Editing an antibody Fv against a Youngiibacter DUF503 protein

The starting design was an antibody Fv, a pair of heavy and light variable domains, with no well-defined position on its target, a DUF503 domain-containing protein from Youngiibacter. All structures and effects of edits described here were computed, not measured.

The target sequence: MIHTAIGRFTLRADHVNSLKEKRSIVSGLKSRVSSRFNASTCEADLMDSHKDIVIGVAVVSGSKETAMREMGRIADFIDLNGVAELISEEIEIHSF

The starting design: VH: QVQLVESGGGLIQPGGSLRLSCAVSGFTKKSYRLTWVRQAPGKGLEWVSVIRGTGLTSYADSVVGRFTISRDNSKNTLYLQMNSLRAEDTAVYYCASSKRSESGGYALQYWGQGTLVTVSS VL: DIQMTQSPSTLSASVGDRVTITCRASQSVGDDLAWYQQKPGKAPKLLIYDASSLQSGVPSRFSGSGSGTEFTLTISSLQPDDFATYYCQQSGLYPKYTFGQGTKVDIK

The predicted pose of the binder on its target:
Amino acid sequence: MIHTAIGRFTLRADHVNSLKEKRSIVSGLKSRVSSRFNASTCEADLMDSHKDIVIGVAVVSGSKETAMREMGRIADFIDLNGVAELISEEIEIHSF
Amino acid sequence: QVQLVESGGGLIQPGGSLRLSCAVSGFTKKSYRLTWVRQAPGKGLEWVSVIRGTGLTSYADSVVGRFTISRDNSKNTLYLQMNSLRAEDTAVYYCASSKRSESGGYALQYWGQGTLVTVSS
Amino acid sequence: DIQMTQSPSTLSASVGDRVTITCRASQSVGDDLAWYQQKPGKAPKLLIYDASSLQSGVPSRFSGSGSGTEFTLTISSLQPDDFATYYCQQSGLYPKYTFGQGTKVDIK
């Protein structure tokens, strides 16, 4: 059975005043998640906001427990990133 | 330097309510993860509850429905509202915070001194 | 819910002994395991995180190993300062983070 964990993470960067600065933060977060975890990442919403960032993350596993564990580790990593405040997180697990 | 200071412990009768506080200072971010851990006299550590910077909470089965973790970011304070207290809730209650982890793991690097809650008739 | 079982529950050892404490998880927790030391009347102190990473300021005689369901904490040469109770804690089954029941190390 295939299990997919999908996370939607909303971050706030109050110190950011331009889309260029925001894109740098988003690119850095995506790169750090991809280099440390076996996960797919994207910027998922709010592309026109200077201060709000939405990162989408997906992991797949043959075990629901493994998918949940990996997404939890990714959520912890994003929460502790140091460059933007994690203000909401939504995690769903789907089986196929 | 991260500092965590618990308060609000005391003696309470069974069925009573008590609110614990944890004053937090020294974090470099506005949002941080905070945990309550308790230890009954002569017993081991028991994880009680966690609140994430997002406001997401989780509880041990032994306290779910009776305890509520919350935070006031404007006061840098974590709370544990404890209702319907029982004798088995007697413990030292510690406030703790997560170690910054680049691997994504969760570990409790910073601990307060603890505050004693005694539930006795 | 995940169960974390430590063994032994108590042990007596002499200064200089190699001490090994085992922690078993009822389900895989990957590498998401921490070890703590607690001395009487004090808050716990983090020793090991991510199963095998030594926390800054912890003496090198402490080491951690294992992954998945079975983990060990080793003290290579027990010192008088190591008389304490040791706890493992898993963080691999988000959103719950459970402790083992503890292992008390008494000096013989």

Numbering runs sequentially along each chain, not by an antibody scheme. Each trial edited the incumbent, the best design so far, and was compared with it.

Trial 1 changed D to L at light position 32, in CDR-L1, and the predicted effect on binding was unfavorable. A negative charge gave way to a hydrophobic side chain, but neither design could be placed reliably, so no contacts explained the result. Light D32 stayed.

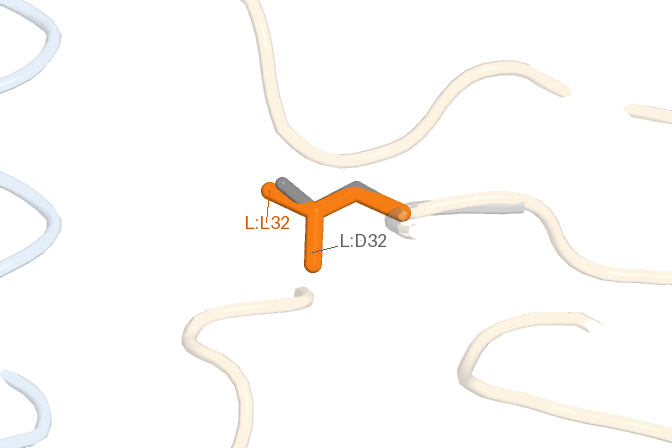
Light D to L at position 32, with the old binder laid onto the new pose, the old side chain gray and the new orange; target residues, blue in close-ups, are too distant to appear. The close-ups each come from a single predicted structure, whose polar contacts are dashed; some don't hold up in repeat predictions, and the text doesn't count them.

Trial 2 changed P to L at light position 95, in CDR-L3, and was a predicted improvement on the incumbent. The binder now had a defined pose, although the leucine itself made no consistent contact with the target. Proline restricts the backbone, so replacing it may have let the loop present its neighbors better. This design became the incumbent.

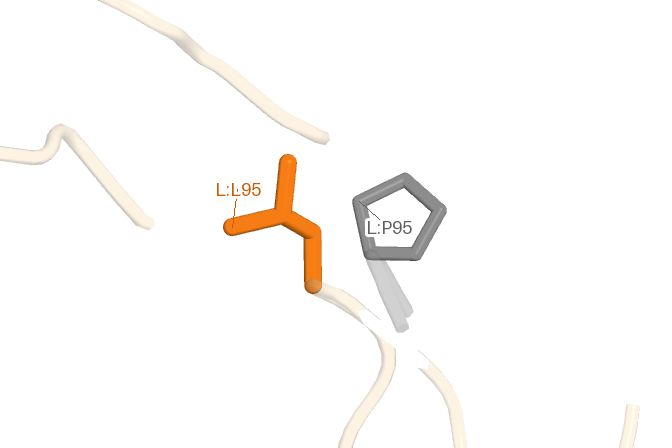
Light P to L at position 95, with no target residue near enough to draw.

In trial 3, the variant with Y to R at light position 94 was predicted to engage the target far less strongly than the incumbent. The tyrosine had rested against target M68 and G72 on a helix and I91 on a strand, and hydrogen-bonded to target E89. With arginine the pose became uncertain, probably because a charge suited this largely nonpolar patch poorly. The edit was dropped.

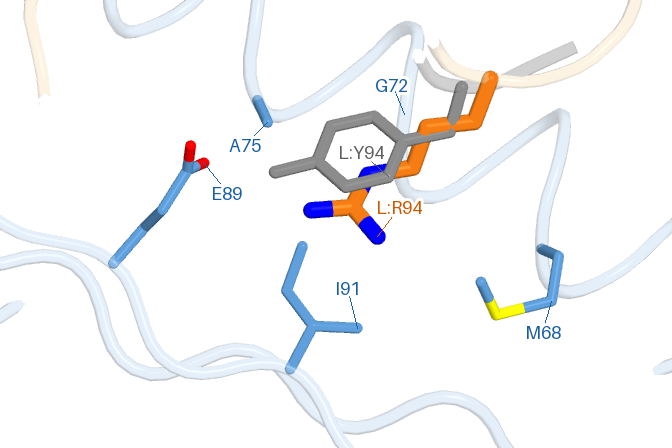
Light Y to R at position 94, with target M68, G72, E89 and I91.

Trial 4 combined R to D at heavy position 52, Y to A at heavy 106 and G to Y at light 92. Under these edits, predicted binding was far worse, and no reliable pose remained. Heavy R52, in CDR-H2, had formed salt bridges with target D76, D79 and E89, whereas heavy Y106 and light G92 had only grazed the target. An aspartate facing three acids was the likeliest cause, though it was not tested alone. None of the edits was kept.

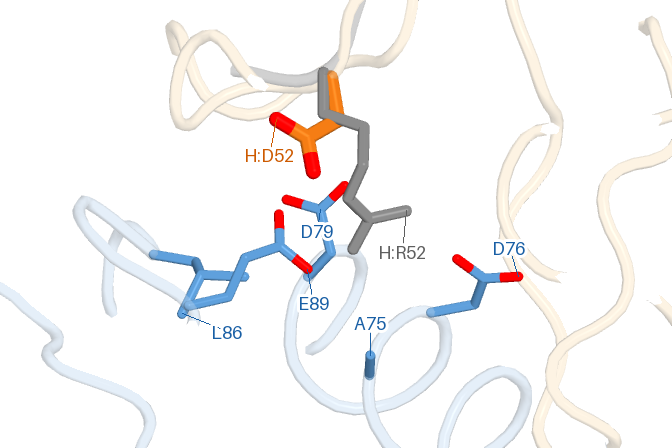
Heavy R to D at position 52, the variant laid onto the earlier pose, with target D76, D79 and E89.

Given trial 5's edit, T to W at heavy position 54, binding was expected to be greatly diminished. This CDR-H2 threonine had lain along the target strand from L86 to E89 and hydrogen-bonded to E89. The variant could not be placed with confidence, suggesting that tryptophan was too bulky for so close a fit. The threonine stayed.

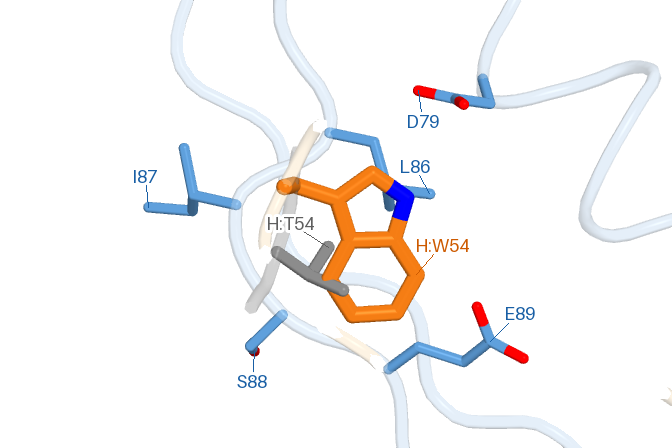
Heavy T to W at position 54, with target L86, I87, S88 and E89.

Trial 6 changed Y to I at light position 94, with essentially no predicted effect on binding. Isoleucine still covered target M68, G72 and I91 but could not hydrogen-bond to E89. The pose shifted: light I2 met target E65, light V29 met target R69, and light D32 gained a salt bridge to that arginine. Read alongside trial 3, this suggested that nonpolar packing mattered most here, although the new contacts may have offset a loss. The incumbent kept its tyrosine.

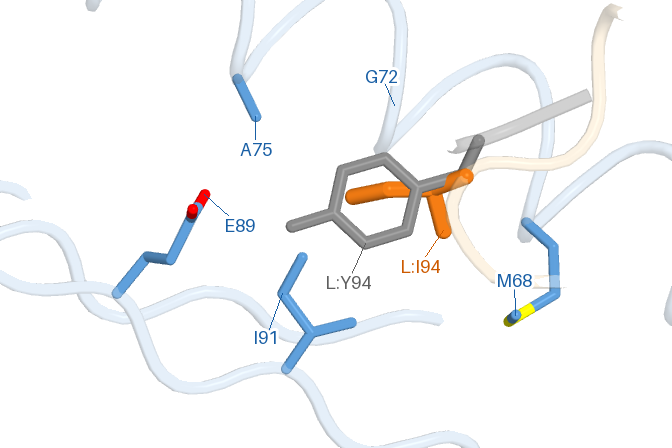
Light Y to I at position 94, with target M68, G72, E89 and I91.

Trial 7 brought together R to N at heavy position 52, G to W at heavy 104 and D to Y at light 32, and was a large predicted regression. The edits removed the charges behind heavy R52's three salt bridges and light D32's bridge to target R73, and added bulk where heavy G104 had brushed target F77. The pose became unreliable, and any of the three could have contributed. All were discarded.

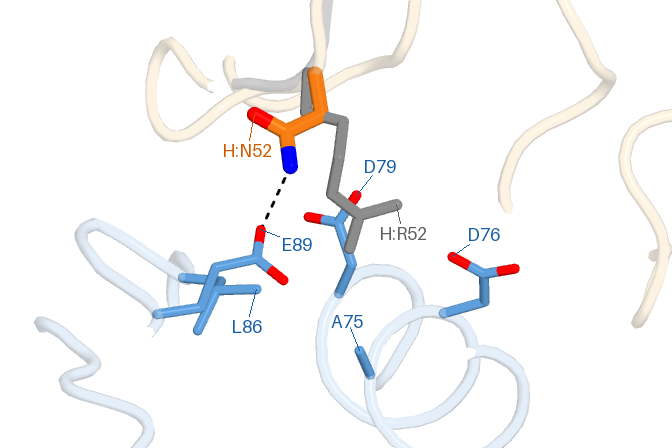
Heavy R to N at position 52, with target D76, D79 and E89.

In trial 8, the variant with R to H at heavy position 52 was predicted to bind far less strongly than the incumbent. This single edit was enough to unsettle the pose. Histidine is shorter than arginine and mostly uncharged at neutral pH, so it presumably could not bridge target D76, D79 and E89. The arginine stayed.

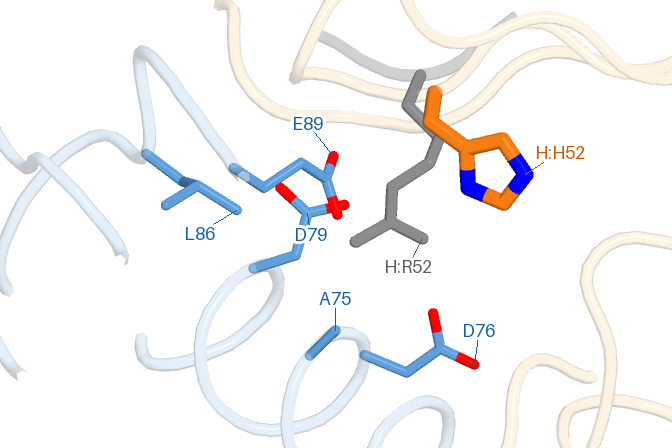
Heavy R to H at position 52, the variant laid onto the earlier pose, with target D76, D79 and E89.

Trial 9 made two CDR-L1 edits, S to R at light position 28 and D to Y at light 31, under which predicted binding was about the same. The serine had only skimmed target R69, and neither the aspartate nor the new residues held a lasting contact. Heavy S103 gained a backbone hydrogen bond with target R73, to no evident benefit. Both edited positions seemed peripheral, and the incumbent stood.

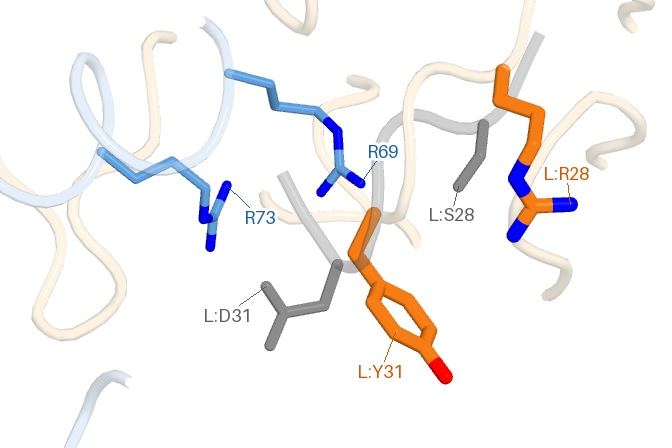
Light S to R at position 28 and D to Y at position 31, with target R69 and R73.

Given trial 10's edit, R to M at heavy position 33 in CDR-H1, binding was expected to be largely unaltered. Salt bridges to target D76 and D79 gave way to glancing contacts with those residues and L80. Salt bridges are not equally valuable: these may have added little because heavy R52 already engaged the same acids. The edit was not carried forward.

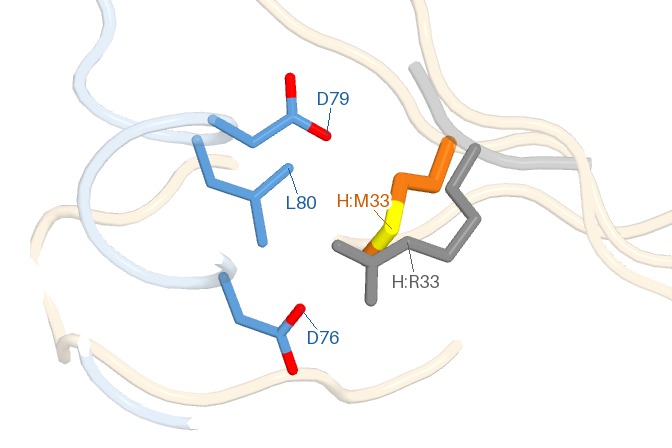
Heavy R to M at position 33, with target D76, D79 and L80.

Trial 11 paired S to V at heavy position 31 with G to S at heavy 104, and the predicted effect was favorable. Heavy S31 had brushed target D79 and E85, and heavy G104 target F77, while neither replacement made a persistent contact. The contacts therefore did not explain the gain, though changes in the shapes of CDR-H1 or CDR-H3 might. Both edits entered the incumbent.

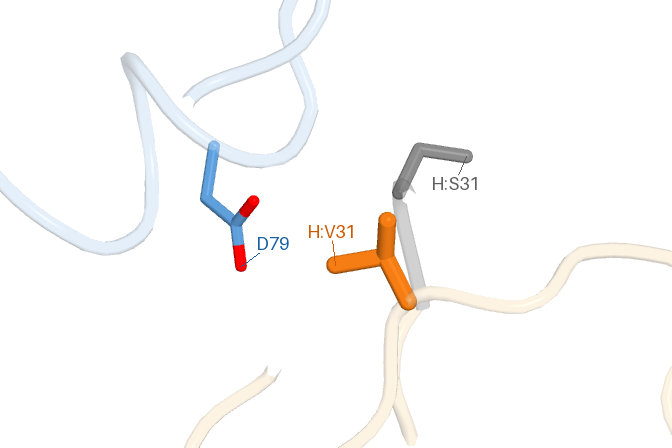
Heavy S to V at position 31, with target D79.

Trial 12 combined Y to F at heavy position 32, S to T at heavy 101 and G to F at light 92, and was a predicted improvement on the incumbent. Heavy F32 pressed against target D76, where the tyrosine had made no regular contact. Light F92 lay against target E65 and R69, which glycine had scarcely reached, and heavy 101 still only grazed target L80. Elsewhere, light D32 gained a salt bridge to target R69, and light Y94 lost its hydrogen bond to target E89. Aromatic rings can pack along the carbon portions of charged side chains, which may have helped, but no edit was isolated. All three were kept.

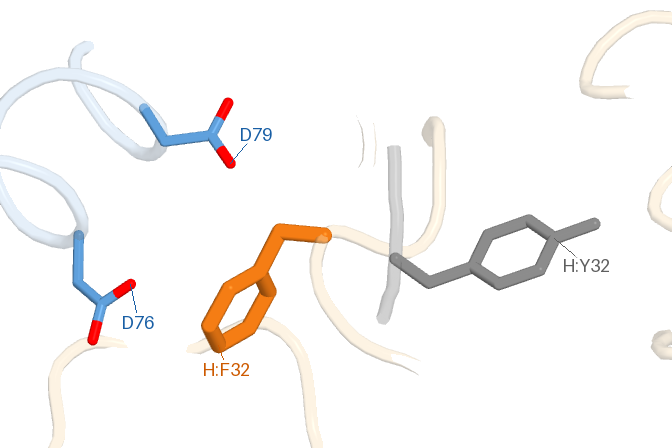
Heavy Y to F at position 32, with target D76 and D79.

In trial 13, the variant with R to F at heavy position 100 and Y to I at heavy 106 was predicted to bind about as strongly as the incumbent. At heavy 100, packing against target L80 dwindled to a slight touch. At heavy 106, faint contacts with target G72, R73 and D76 narrowed to R73 alone. These CDR-H3 side chains apparently contributed little, and neither edit was kept.

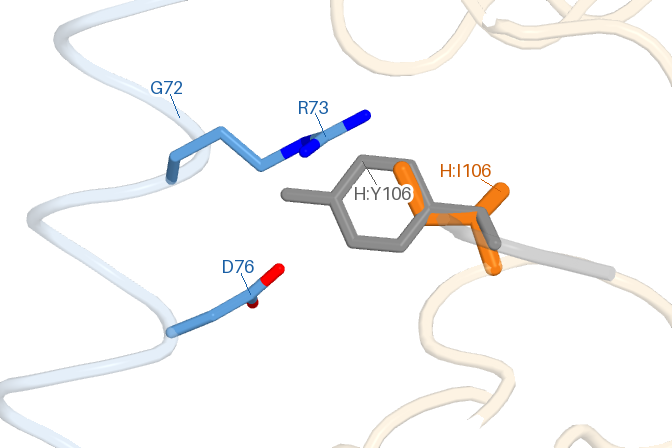
Heavy Y to I at position 106, with target G72, R73 and D76.

Trial 14 changed R to F at heavy position 100, E to F at heavy 102 and F to Y at light 92. Under these edits, predicted binding was essentially unaffected. Heavy 102 traded a salt bridge with target R36 for wider packing, adding target R36, F37 and D76 to F77. Light Y92 retained target E65 and R69 and added a hydrogen bond to T66, while heavy F100 again only skimmed target L80. Gains and losses may have canceled, and the incumbent stood.

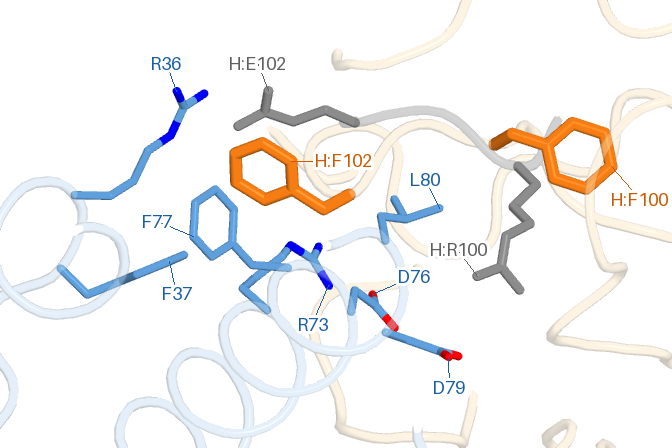
Heavy E to F at position 102 and R to F at position 100, with target R36, F37, D76, F77 and L80.

Given trial 15's edit, R to N at heavy position 52 on its own, binding was expected to be diminished. Three salt bridges were replaced by a hydrogen bond to target E89, and light Y94 regained its own bond to that residue. A neutral amide could apparently support a pose without making up for the lost charge and reach. The edit was dropped.

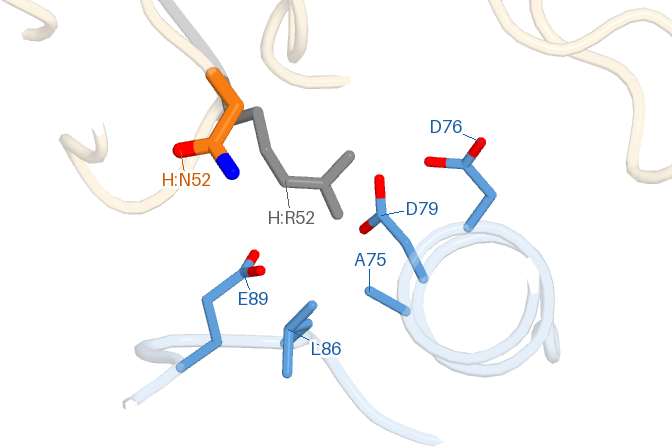
Heavy R to N at position 52, with target A75, D76, D79, L86 and E89.

Trial 16 paired K to H at heavy position 30 with R to M at heavy 52, and the predicted effect was strongly unfavorable. Heavy K30, in CDR-H1, had formed a salt bridge with target E85 and a hydrogen bond to the backbone of target L86. The variant thus lost two positive charges facing acidic residues, a plausible reason why it had no dependable pose. Neither edit was kept.

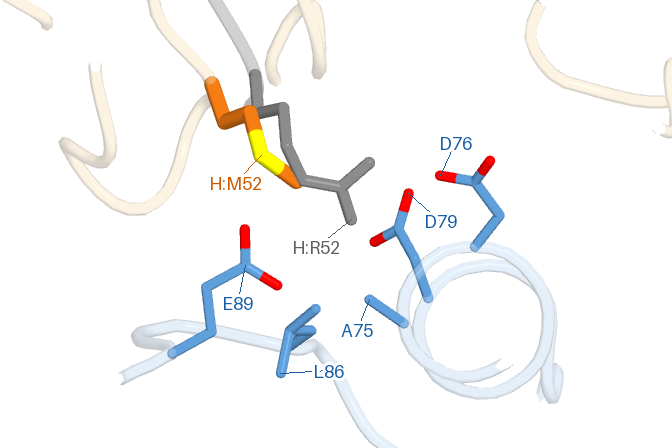
Heavy R to M at position 52, with target D76, D79, L86 and E89.

Trial 17 changed L to V at heavy position 56, in CDR-H2, and was a predicted improvement on the incumbent. Both side chains sat against target E89, so that contact offered no explanation. The smaller valine may have fitted more easily where heavy R52 and T54 converged on the same glutamate. This design became the incumbent.

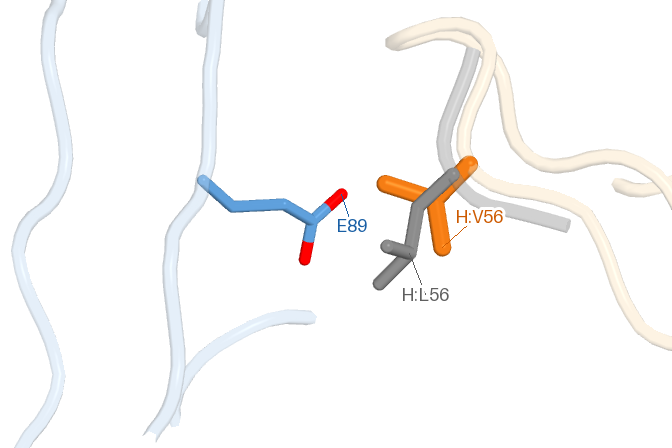
Heavy L to V at position 56, with target E89.

In trial 18, the variant with R to M at heavy position 52 alone was predicted to engage the target far less strongly. In this incumbent the arginine had bridged target D76 and E89, and with methionine the pose became uncertain. Methionine is long and flexible but neutral, which suggested that length could not substitute for arginine's charged, hydrogen-bonding tip. The edit was dropped.

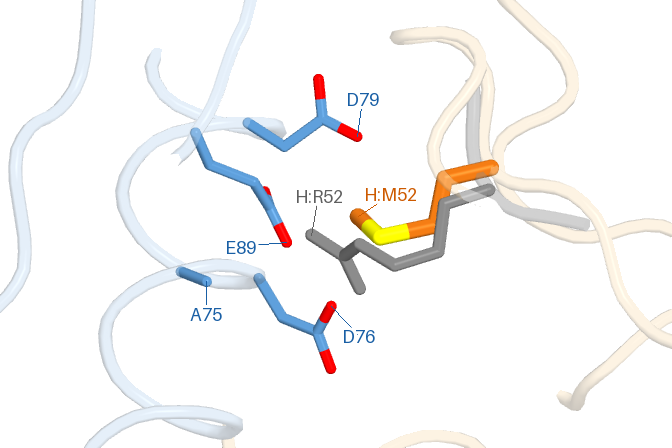
Heavy R to M at position 52, with target A75, D76, D79 and E89.

The best design overall came from trial 17, with a confidently modelled interface and far better predicted binding than the start. Its heavy chain carried S to V at position 31, Y to F at 32, L to V at 56, S to T at 101 and G to S at 104. Its light chain carried G to F at 92 and P to L at 95.

The final design: VH: QVQLVESGGGLIQPGGSLRLSCAVSGFTKKVFRLTWVRQAPGKGLEWVSVIRGTGVTSYADSVVGRFTISRDNSKNTLYLQMNSLRAEDTAVYYCASSKRTESSGYALQYWGQGTLVTVSS VL: DIQMTQSPSTLSASVGDRVTITCRASQSVGDDLAWYQQKPGKAPKLLIYDASSLQSGVPSRFSGSGSGTEFTLTISSLQPDDFATYYCQQSFLYLKYTFGQGTKVDIK

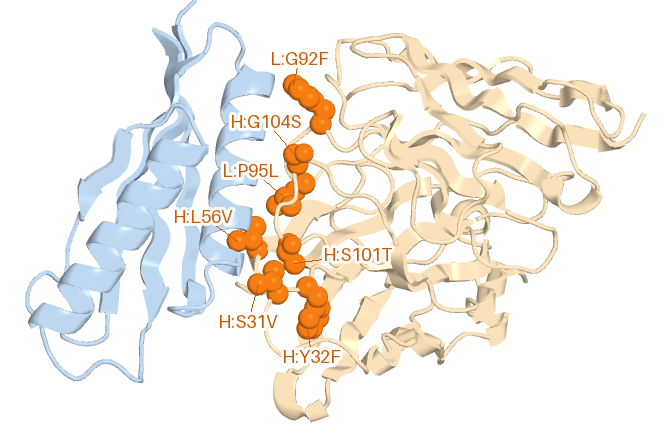
The whole final complex, target pale blue and binder pale orange, with side chains that differ from the start as orange spheres.

The predictions favor a binder that meets the target's acidic patch around D76 and E89 with arginine at heavy 52. Every variant lacking it fared worse, whereas heavy R33, also paired with target D76, tolerated methionine. Nearby, they favor compact side chains: threonine at heavy 54, lying along the target strand and hydrogen-bonding to E89, and valine at heavy 56.

On the light chain, they favor tyrosine or isoleucine at 94 to cover target M68, G72 and I91, and leucine over proline at 95. Along the target helix, light L93 packed against E65, light D32 paired with R69, and light F92 lay against both, although that ring's benefit was seen only alongside other edits. Light 28 and 31 and heavy 100, 102 and 106 appeared more tolerant. The predictions argue against removing the charge at heavy 52, crowding heavy 54 with a large ring, putting arginine into the nonpolar contact at light 94 and, on thinner evidence, replacing the acid at light 32 with a hydrophobic side chain.